The target is methylglyoxal synthase from Pseudoalteromonas translucida, with the sequence: MDQKIQSLPAKKNIALVAHDGKKAALKLWCIKHLNALSEHTLYATGTTGHLINKTTGLDVIQLLSGPMGGDQQLGAKIAEHEIHMLVFFWDPLASQPHDPDVKALLRLAAVWNIPVACNEVSADMLLSSPLMNVELERTLPDYEKYLATRQIDI

The starting design is a 90-residue minibinder, with the sequence: GEEIKKEVLKEIEEIVKKYMPDYSIGHVDEDYDKNLGELLRISIVHDESGPLPKDYSEDVDRKIEKEAYKVEDKYGKYAPIFSIGSKDEQ

The two are predicted to dock like this:
């Protein structure tokens, strides 16, 4: 698969996502890092976004959850290079029927090569990184070039 | 009750018209969240089929949400959760 280089901007669009059982932990993490997070643009799924906004005062853009749910919109934003980092506190011990799909979101983050944290320690380390507030190059798969060359051979 | 829901929706529509005058409230669903309590899932739809206004931005969404949170505080419920769609997607 051919690859291309793209930059993540210094001011990042960060998606904040949590399963129901982890929303309180995500909220507390946002309180702990309030100043650092305020330097970035924050997106969250609907009810998670409301909770964080009301309890912390951070400006969080609600990922609009039509009938299809906010994780489809999140996936589209990752694929369209509009989300630059994913903080996804998923619950390995229990999940609810309407909780975001772990495999689907993590697969998209891996395909599109964005930083991901799935627990407090990893999220702390990412937010504290000297790379967090600078422009950062990432390698992406070049699906457009791949599909164009394969349409003739396959 | 139903009267509080009607007053909440009236104030939310005024907020939507303030920032997005070509839009209105479309579909509204009541729901419940264990962290937020009673919710209103509110679609915001363009009055005519067409592209978003040229001045539309995520900053407009934040302004609407901030004012809607004050309505929630005033009445003691409904946490507002917004979506944007067309009239065909209600």
């Amino acid at each position: 698969m051919d690859q291309k280089i793209q930059s993540l901007p210094a001011k990042k669009n960060i998606a904040l996502v949590a399963h129901d059982g982890k929303k309180a932990a995500l909220k507390l993490w946002c309180i702990k890092h309030l100043n650092a997070l305020s330097e970035h643009t924050l997106y969250a799924t609907g009810t998670t976004g409301h909770l964080i906004n009301k309890t912390t005062g951070l400006d969080v853009i609600q990922l609009l959850s039509g009938p299809m749910g906010g994780d489809q919109q999140l996936g589209a934003k990752i694929a369209e290079h509009e989300i630059h980092m994913l903080v996804f506190f998923w619950d390995p011990l229990a999940s609810q029927p309407h909780d975001p799909d772990v495999k689907a979101l993590l697969r998209l983050a891996a395909v599109w090569n964005i930083p991901v944290a799935c627990n407090e320690v990893s999220a702390d380390m990412l937010l504290s990184s000297p790379l967090m507030n600078v422009e950062l190059e990432r390698t992406l798969p070049d699906y457009e070039k791949y599909l164009a060359t394969r349409q003739i051979d396959i | 009750g139903e009267e509080i829901k009607k007053e909440v929706l009236k104030e939310i529509e005024e907020i939507v018209k303030k920032y997005m005058p070509d839009y209105s409230i479309g579909h509204v669903d009541e729901d419940y969240d264990k962290n937020l309590g009673e919710l209103l899932r509110i679609s915001i739809v363009h009055d005519e089929s067409g592209p978003l206004p040229k001045d539309y931005s995520e900053d407009v969404d934040r302004k609407i949400e901030k004012e809607a949170y004050k309505v929630e505080d005033k009445y003691g419920k409904y946490a507002p959760i917004f979506s944007i769609g067309s009239k065909d997607e209600q």

The site on the target includes a helix carrying Thr47, His50, Leu51 and Lys54, the strand residue Tyr43, and a stretch, largely loop, from Asp59 to Pro67. Asp20, Lys23 and Glu80 add further charges. All structures and effects described here are predictions from a structural model, plausible but untested by experiment.

## Design 1: position 33

With Asp33 to Tyr in place, the binder is predicted to underperform the starting design. The substitution trades a charge on the binder's first strand for an aromatic ring, but neither version can be placed reliably on the target, so contacts offer no explanation. The starting design remains the current lead.

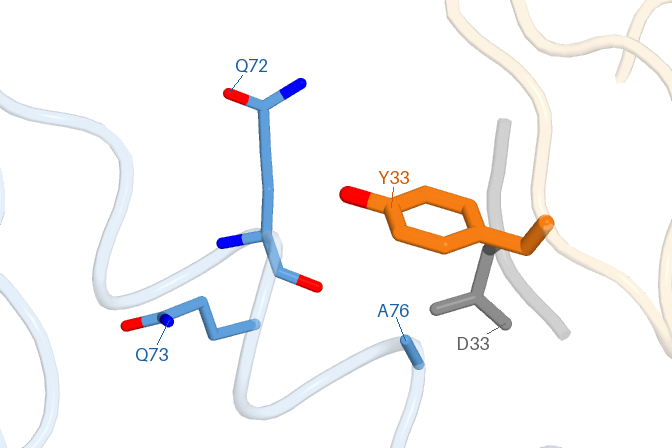
Asp33 to Tyr, with the old binder laid onto the new pose, the old side chain in gray, the new in orange, and target Gln72, Gln73 and Ala76 in blue. In every panel, a dashed line is a polar contact in that particular model; the discussion ignores those that don't recur across predictions.

## Design 2: position 85

With Gly85 to Glu, the binder is expected to bind more tightly. A defined pose emerges, in which Glu85, on the third strand, rests against target Pro67. The new contact may help, as may replacing a flexible glycine within a strand. This design becomes the current lead.

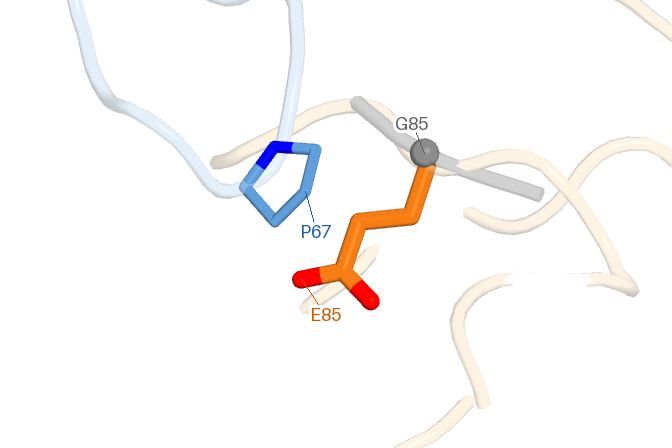
Gly85 to Glu beside target Pro67, with the old binder laid onto the new pose.

## Design 3: positions 58, 61 and 80

Glu58 to Asp, Asp61 to Ile and Pro80 to Ile together greatly improve predicted binding. On the second helix, Asp58 keeps the hydrogen bond to target Tyr43 and the salt bridge to target Lys77, and adds contact with target Ile61. The binder's own Ile61 meets target Leu64 with a hydrocarbon in place of a carboxylate, plausibly a better match. Ile80, on the third strand, only grazes target His50. Elsewhere, binder Glu72 reaches His50 and binder Asp73 pairs with target Lys54. The credit cannot be divided, and all three substitutions are carried forward.

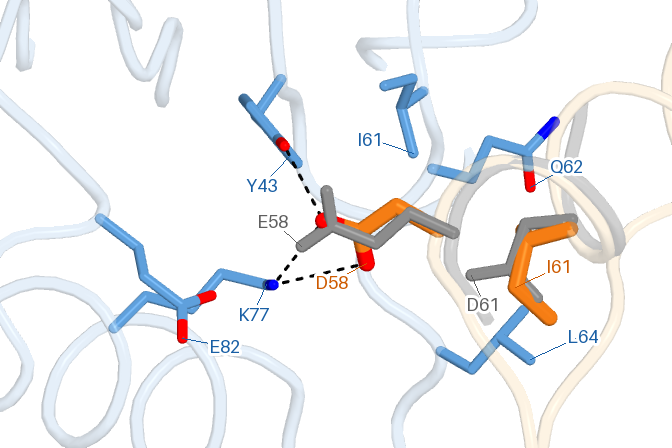
Glu58 to Asp and Asp61 to Ile, with target Tyr43, Ile61, Leu64 and Lys77.

## Design 4: positions 14, 47 and 89

With Glu14 to Pro, Asp47 to Lys and Glu89 to Asp in place, the binder is predicted to roughly match the current lead, which is retained. Positions 14 and 47 make no lasting target contact, while Asp89, in a loop, sits more closely against target Pro67. Binder Arg62 loses its salt bridge to target Asp59 without evident net cost.

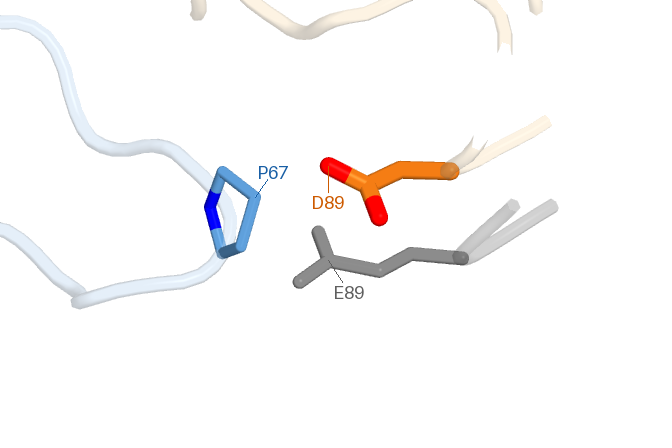
Glu89 to Asp beside target Pro67.

## Design 5: positions 62, 65 and 84

With Arg62 to Lys, Glu65 to Thr and Ile84 to Gly, the modelled binder holds the target about as tightly. Lys62 and Thr65, on the second helix, only brush the target loop that their predecessors engaged. Gly84 gives up packing against target Leu64 but keeps the third strand's backbone hydrogen bond to target Ser65, suggesting that the backbone matters more here than the side chain. The current lead stands.

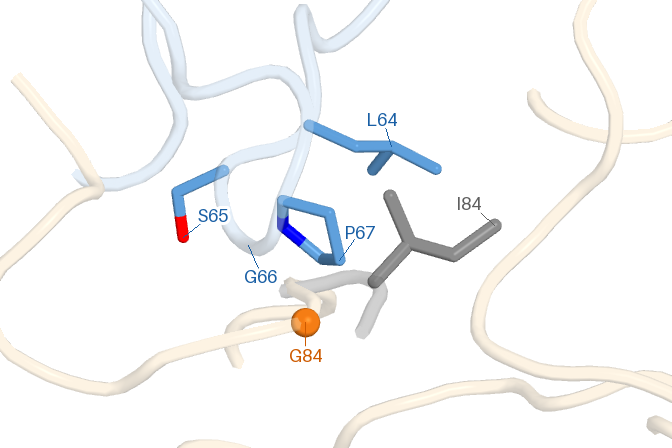
Ile84 to Gly, with target Leu64, Ser65, Gly66 and Pro67.

## Design 6: positions 61, 65 and 80

Ile61 to Ser, Glu65 to Ser and Ile80 to Pro have little net effect on predicted binding and are not kept. Ser61 still contacts target Leu64 and hydrogen-bonds to the backbone of target Gln62, perhaps making up for the bond lost at position 65. Pro80 lies against target His50. Neither isoleucine from design 3 seems indispensable.

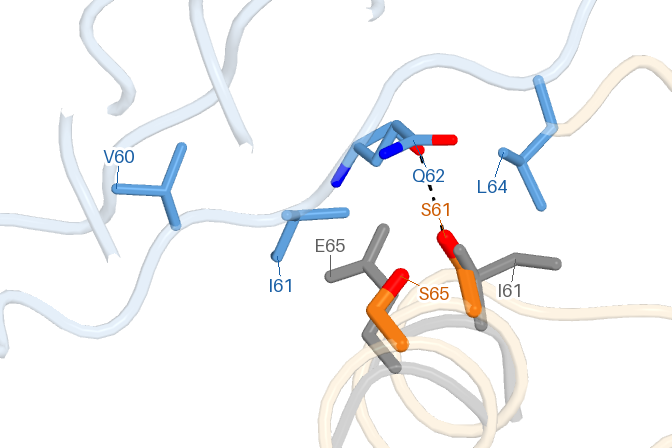
Ile61 to Ser and Glu65 to Ser, with target Ile61, Gln62 and Leu64.

## Design 7: position 84

With Ile84 to His in place, the binder is predicted to fall behind the current lead. Histidine still touches target Leu64, but the backbone hydrogen bond to target Ser65 disappears. Since glycine is tolerated in design 5, the polar ring may be disturbing the fit of the strand. Ile84 stays.

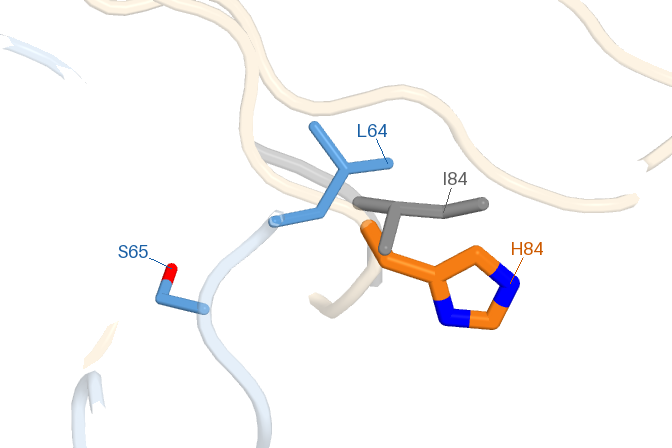
Ile84 to His beside target Leu64 and Ser65.

## Design 8: position 84

With Ile84 to Tyr, the binder is expected to bind less tightly. Tyrosine preserves the backbone bond to target Ser65 but leaves target Leu64, and binder Glu72 and Asp73 lose their salt bridges to target Lys54. A bulky ring thus seems hard to accommodate here, and the substitution is dropped.

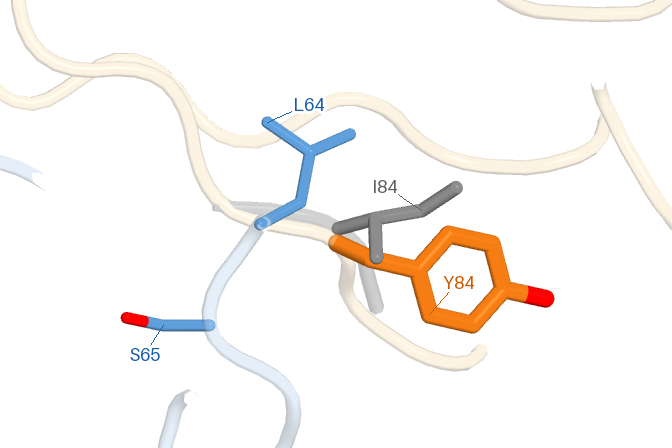
Ile84 to Tyr beside target Leu64 and Ser65.

## Design 9: positions 58, 62 and 80

Asp58 to Phe, Arg62 to Gln and Ile80 to Pro sharply weaken predicted binding. Phe58 lies against target Tyr43 and Lys77 but cannot reproduce the hydrogen bond or salt bridge, and neutral Gln62 no longer pairs with target Asp59. The bridges to target Lys54 also go. Pro80 is tolerated in design 6, so suspicion falls on the helix substitutions. None is kept.

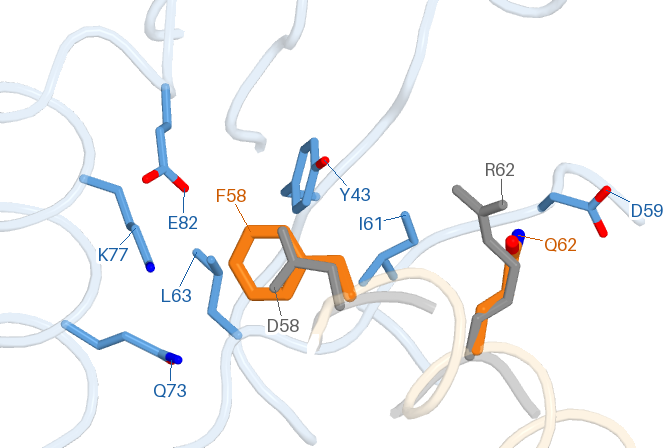
Asp58 to Phe and Arg62 to Gln, with target Tyr43, Asp59, Ile61 and Lys77.

## Design 10: positions 35, 52 and 58

With Asn35 to Asp, Leu52 to Ile and Asp58 to Phe in place, the binder is predicted to underperform the current lead, which stands. In the binder's loops, Asp35 gains a salt bridge to target Lys23 and Ile52 skims target Pro67. Phe58 extends its packing to target Leu63 but again forfeits the polar bonds, a possible though unisolated cause of the decline.

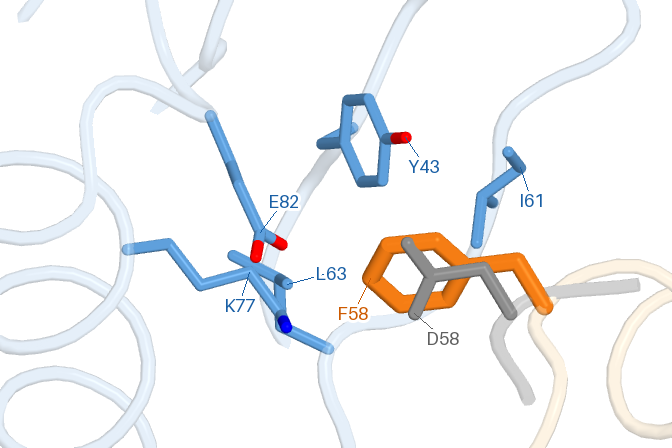
Asp58 to Phe, with target Tyr43, Ile61, Leu63 and Lys77.

## Design 11: positions 33, 61 and 84

With Asp33 to Tyr, Ile61 to Leu and Ile84 to Met, the binder is expected to bind far less tightly. Both isoleucines had rested on target Leu64, and Asp33 lay near target Lys23 and Thr47. The variant has no reliable pose, so there are no new contacts to compare. Tyr33 is also unfavorable in design 1 but need not be solely responsible. The set is discarded.

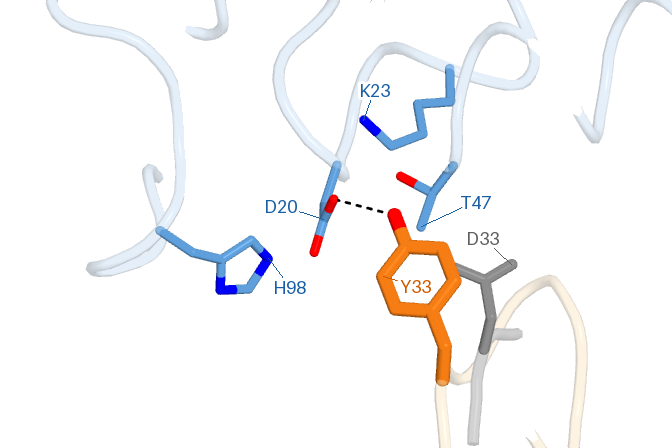
Asp33 to Tyr, with target Asp20, Lys23, Thr47 and His98.

## Design 12: position 56

Tyr56 to Pro leaves predicted binding essentially unchanged and is not adopted. Either loop residue makes only glancing contact with target Leu64. Binder Asp58 loses its salt bridge to target Lys77, which suggests that this pairing is dispensable.

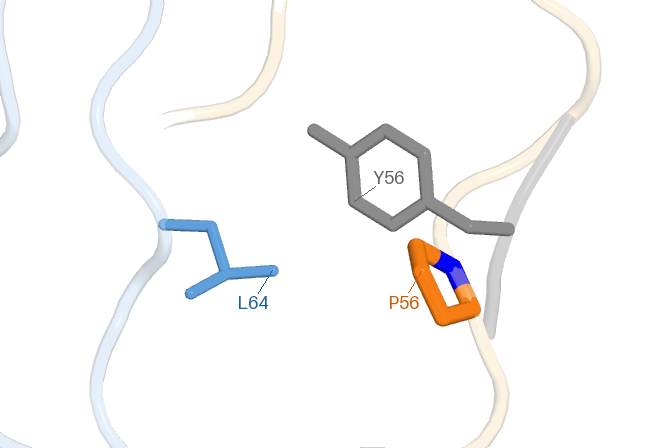
Tyr56 to Pro beside target Leu64.

## Design 13: position 41

With Arg41 to Tyr in place, the binder is predicted to trail the current lead, so Arg41 stays. Both side chains, on the second strand, scarcely reach target Thr47. Binder Arg62 loses its bridge to target Asp59, but design 4 tolerates that loss, so the contacts leave the result unexplained.

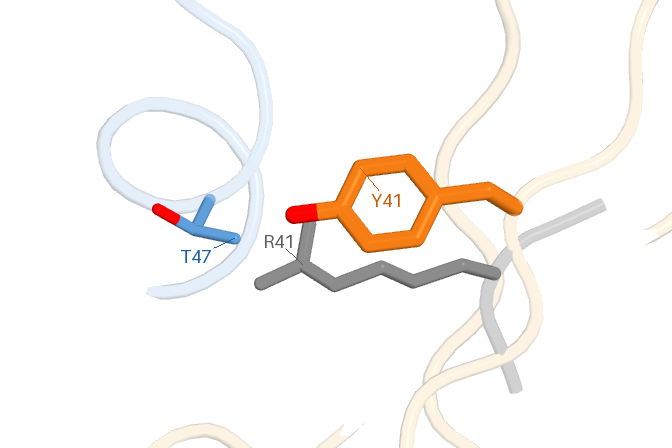
Arg41 to Tyr beside target Thr47.

## Design 14: position 35

With Asn35 to Glu, the modelled binder holds the target about as tightly. Glutamate maintains contact with target Leu51 and adds a salt bridge to target Lys27, while binder Arg62 parts from target Asp59. Gain and loss may cancel, and the current lead is unchanged.

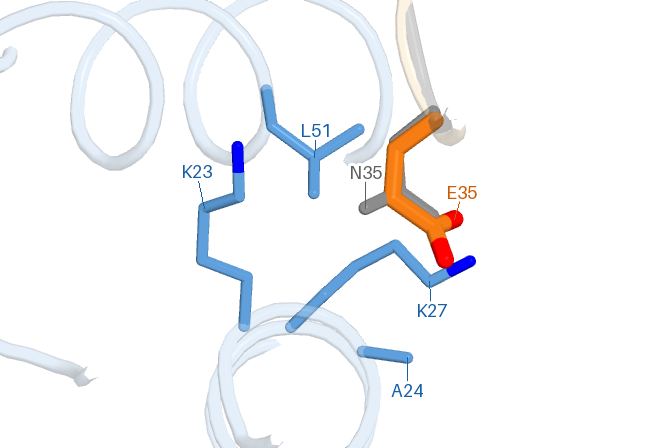
Asn35 to Glu, with target Lys23, Ala24, Lys27 and Leu51.

## Design 15: positions 41, 58 and 84

Arg41 to Leu, Asp58 to Ile and Ile84 to Met greatly weaken predicted binding. Leu41 has no stable target contact, and Ile58 retains target Ile61 but loses target Tyr43 and Lys77. Met84 merely grazes the target loop, without the backbone bond to Ser65. Loosening the helix and strand together may explain the size of the drop. None is carried forward.

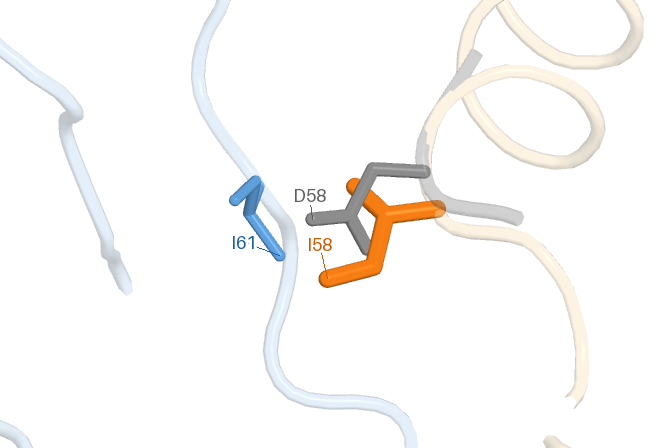
Asp58 to Ile beside target Ile61, with the old binder laid onto the new pose.

## Design 16: positions 6, 47 and 65

With Lys6 to Glu, Asp47 to Lys and Glu65 to Thr in place, the binder is predicted to outbind the current lead, and replaces it. Positions 6 and 47 make no persistent target contact, and Thr65 touches target Gln62 without glutamate's hydrogen bond. The new contacts lie elsewhere: binder Lys54 pairs with target Glu80, while target Leu64 gains packing from binder Phe82 and a backbone bond with binder Ile84. The benefit is probably indirect and cannot be assigned to one substitution.

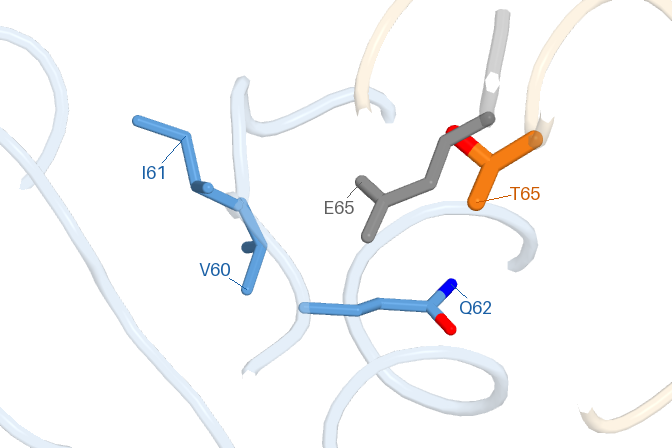
Glu65 to Thr, with target Val60, Ile61 and Gln62.

## Design 17: position 62

With Arg62 to Gly, the binder is expected to bind far less tightly, so Arg62 stays. Contact between this position and target Asp59 and Ile61 vanishes, as do the binder's bridges to target Lys54. Because lysine is tolerated in design 5, the lost Asp59 pairing is unlikely to be the whole cause. Glycine may also destabilize the second helix.

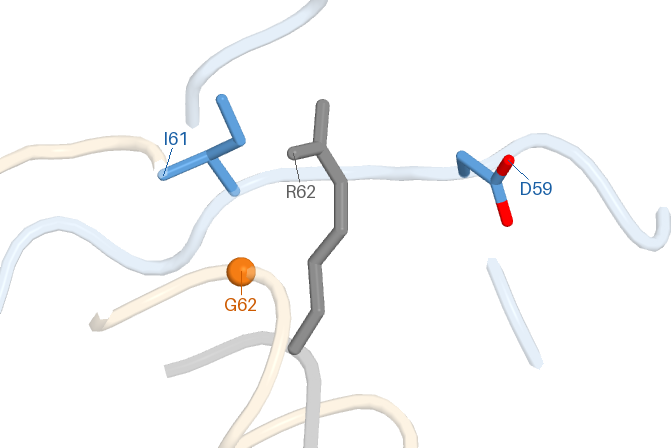
Arg62 to Gly beside target Asp59 and Ile61.

## Design 18: positions 14, 24 and 46

Glu14 to Pro, Ser24 to Glu and His46 to Arg have no clear effect on predicted binding and are not kept. These positions, on the first helix and first two strands, lack steady contact with the target before and after, which probably explains their tolerance.

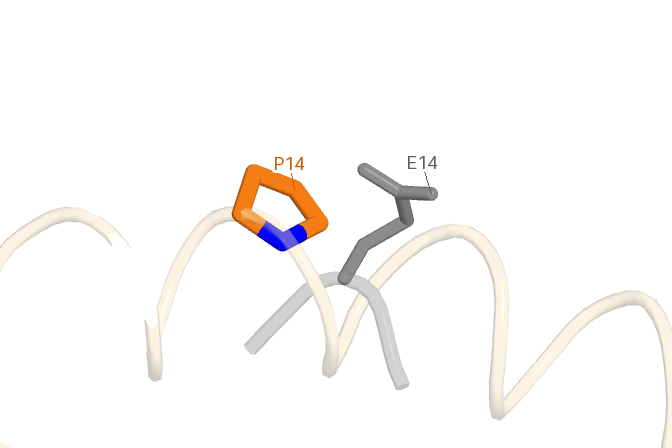
Glu14 to Pro, with no target residue close enough to be drawn.

## The final design

The best design overall is design 16, with the sequence: GEEIKEEVLKEIEEIVKKYMPDYSIGHVDEDYDKNLGELLRISIVHKESGPLPKDYSDDVIRKITKEAYKVEDKYGKYAIIFSIESKDEQ

It carries Lys6 to Glu, Asp47 to Lys, Glu58 to Asp, Asp61 to Ile, Glu65 to Thr, Pro80 to Ile and Gly85 to Glu. It is predicted to bind far better than the starting design, although confidence in its interface is only moderate.

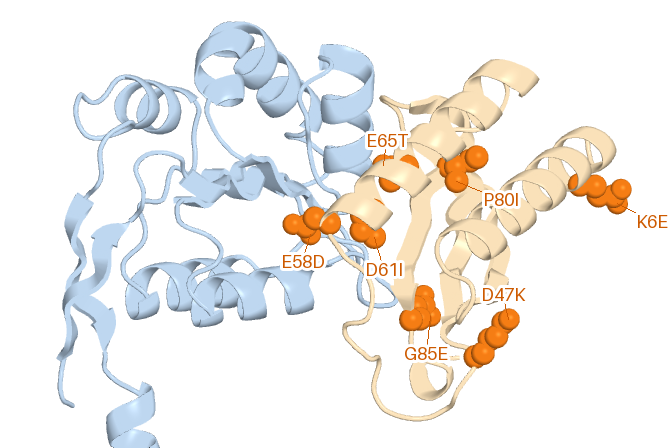
The final complex, with the target in pale blue, the binder in pale orange, and side chains that differ from the start as orange spheres.

The predictions favor a binder that engages this target through its second helix and third strand. On the helix, they favor aspartate at 58, hydrogen-bonded to target Tyr43, an uncharged residue such as isoleucine or serine at 61 beside target Leu64, and a long basic side chain at 62 near target Asp59. Binder Tyr69, Glu72 and Asp73 meet the target helix around His50 and Lys54, and binder Leu36 and Ile81 cover target Thr47 and His50, though none of these is tested by substitution.

On the strand, the predictions favor isoleucine at 84, with its backbone bonded to the target loop, and glutamate over glycine at 85, against target Pro67. They disfavor aromatic rings at 84, glycine at 62, and tyrosine at 33 or 41. Hydrophobic residues at 58 and methionine at 84 also look best avoided, although that evidence comes only from combined substitutions.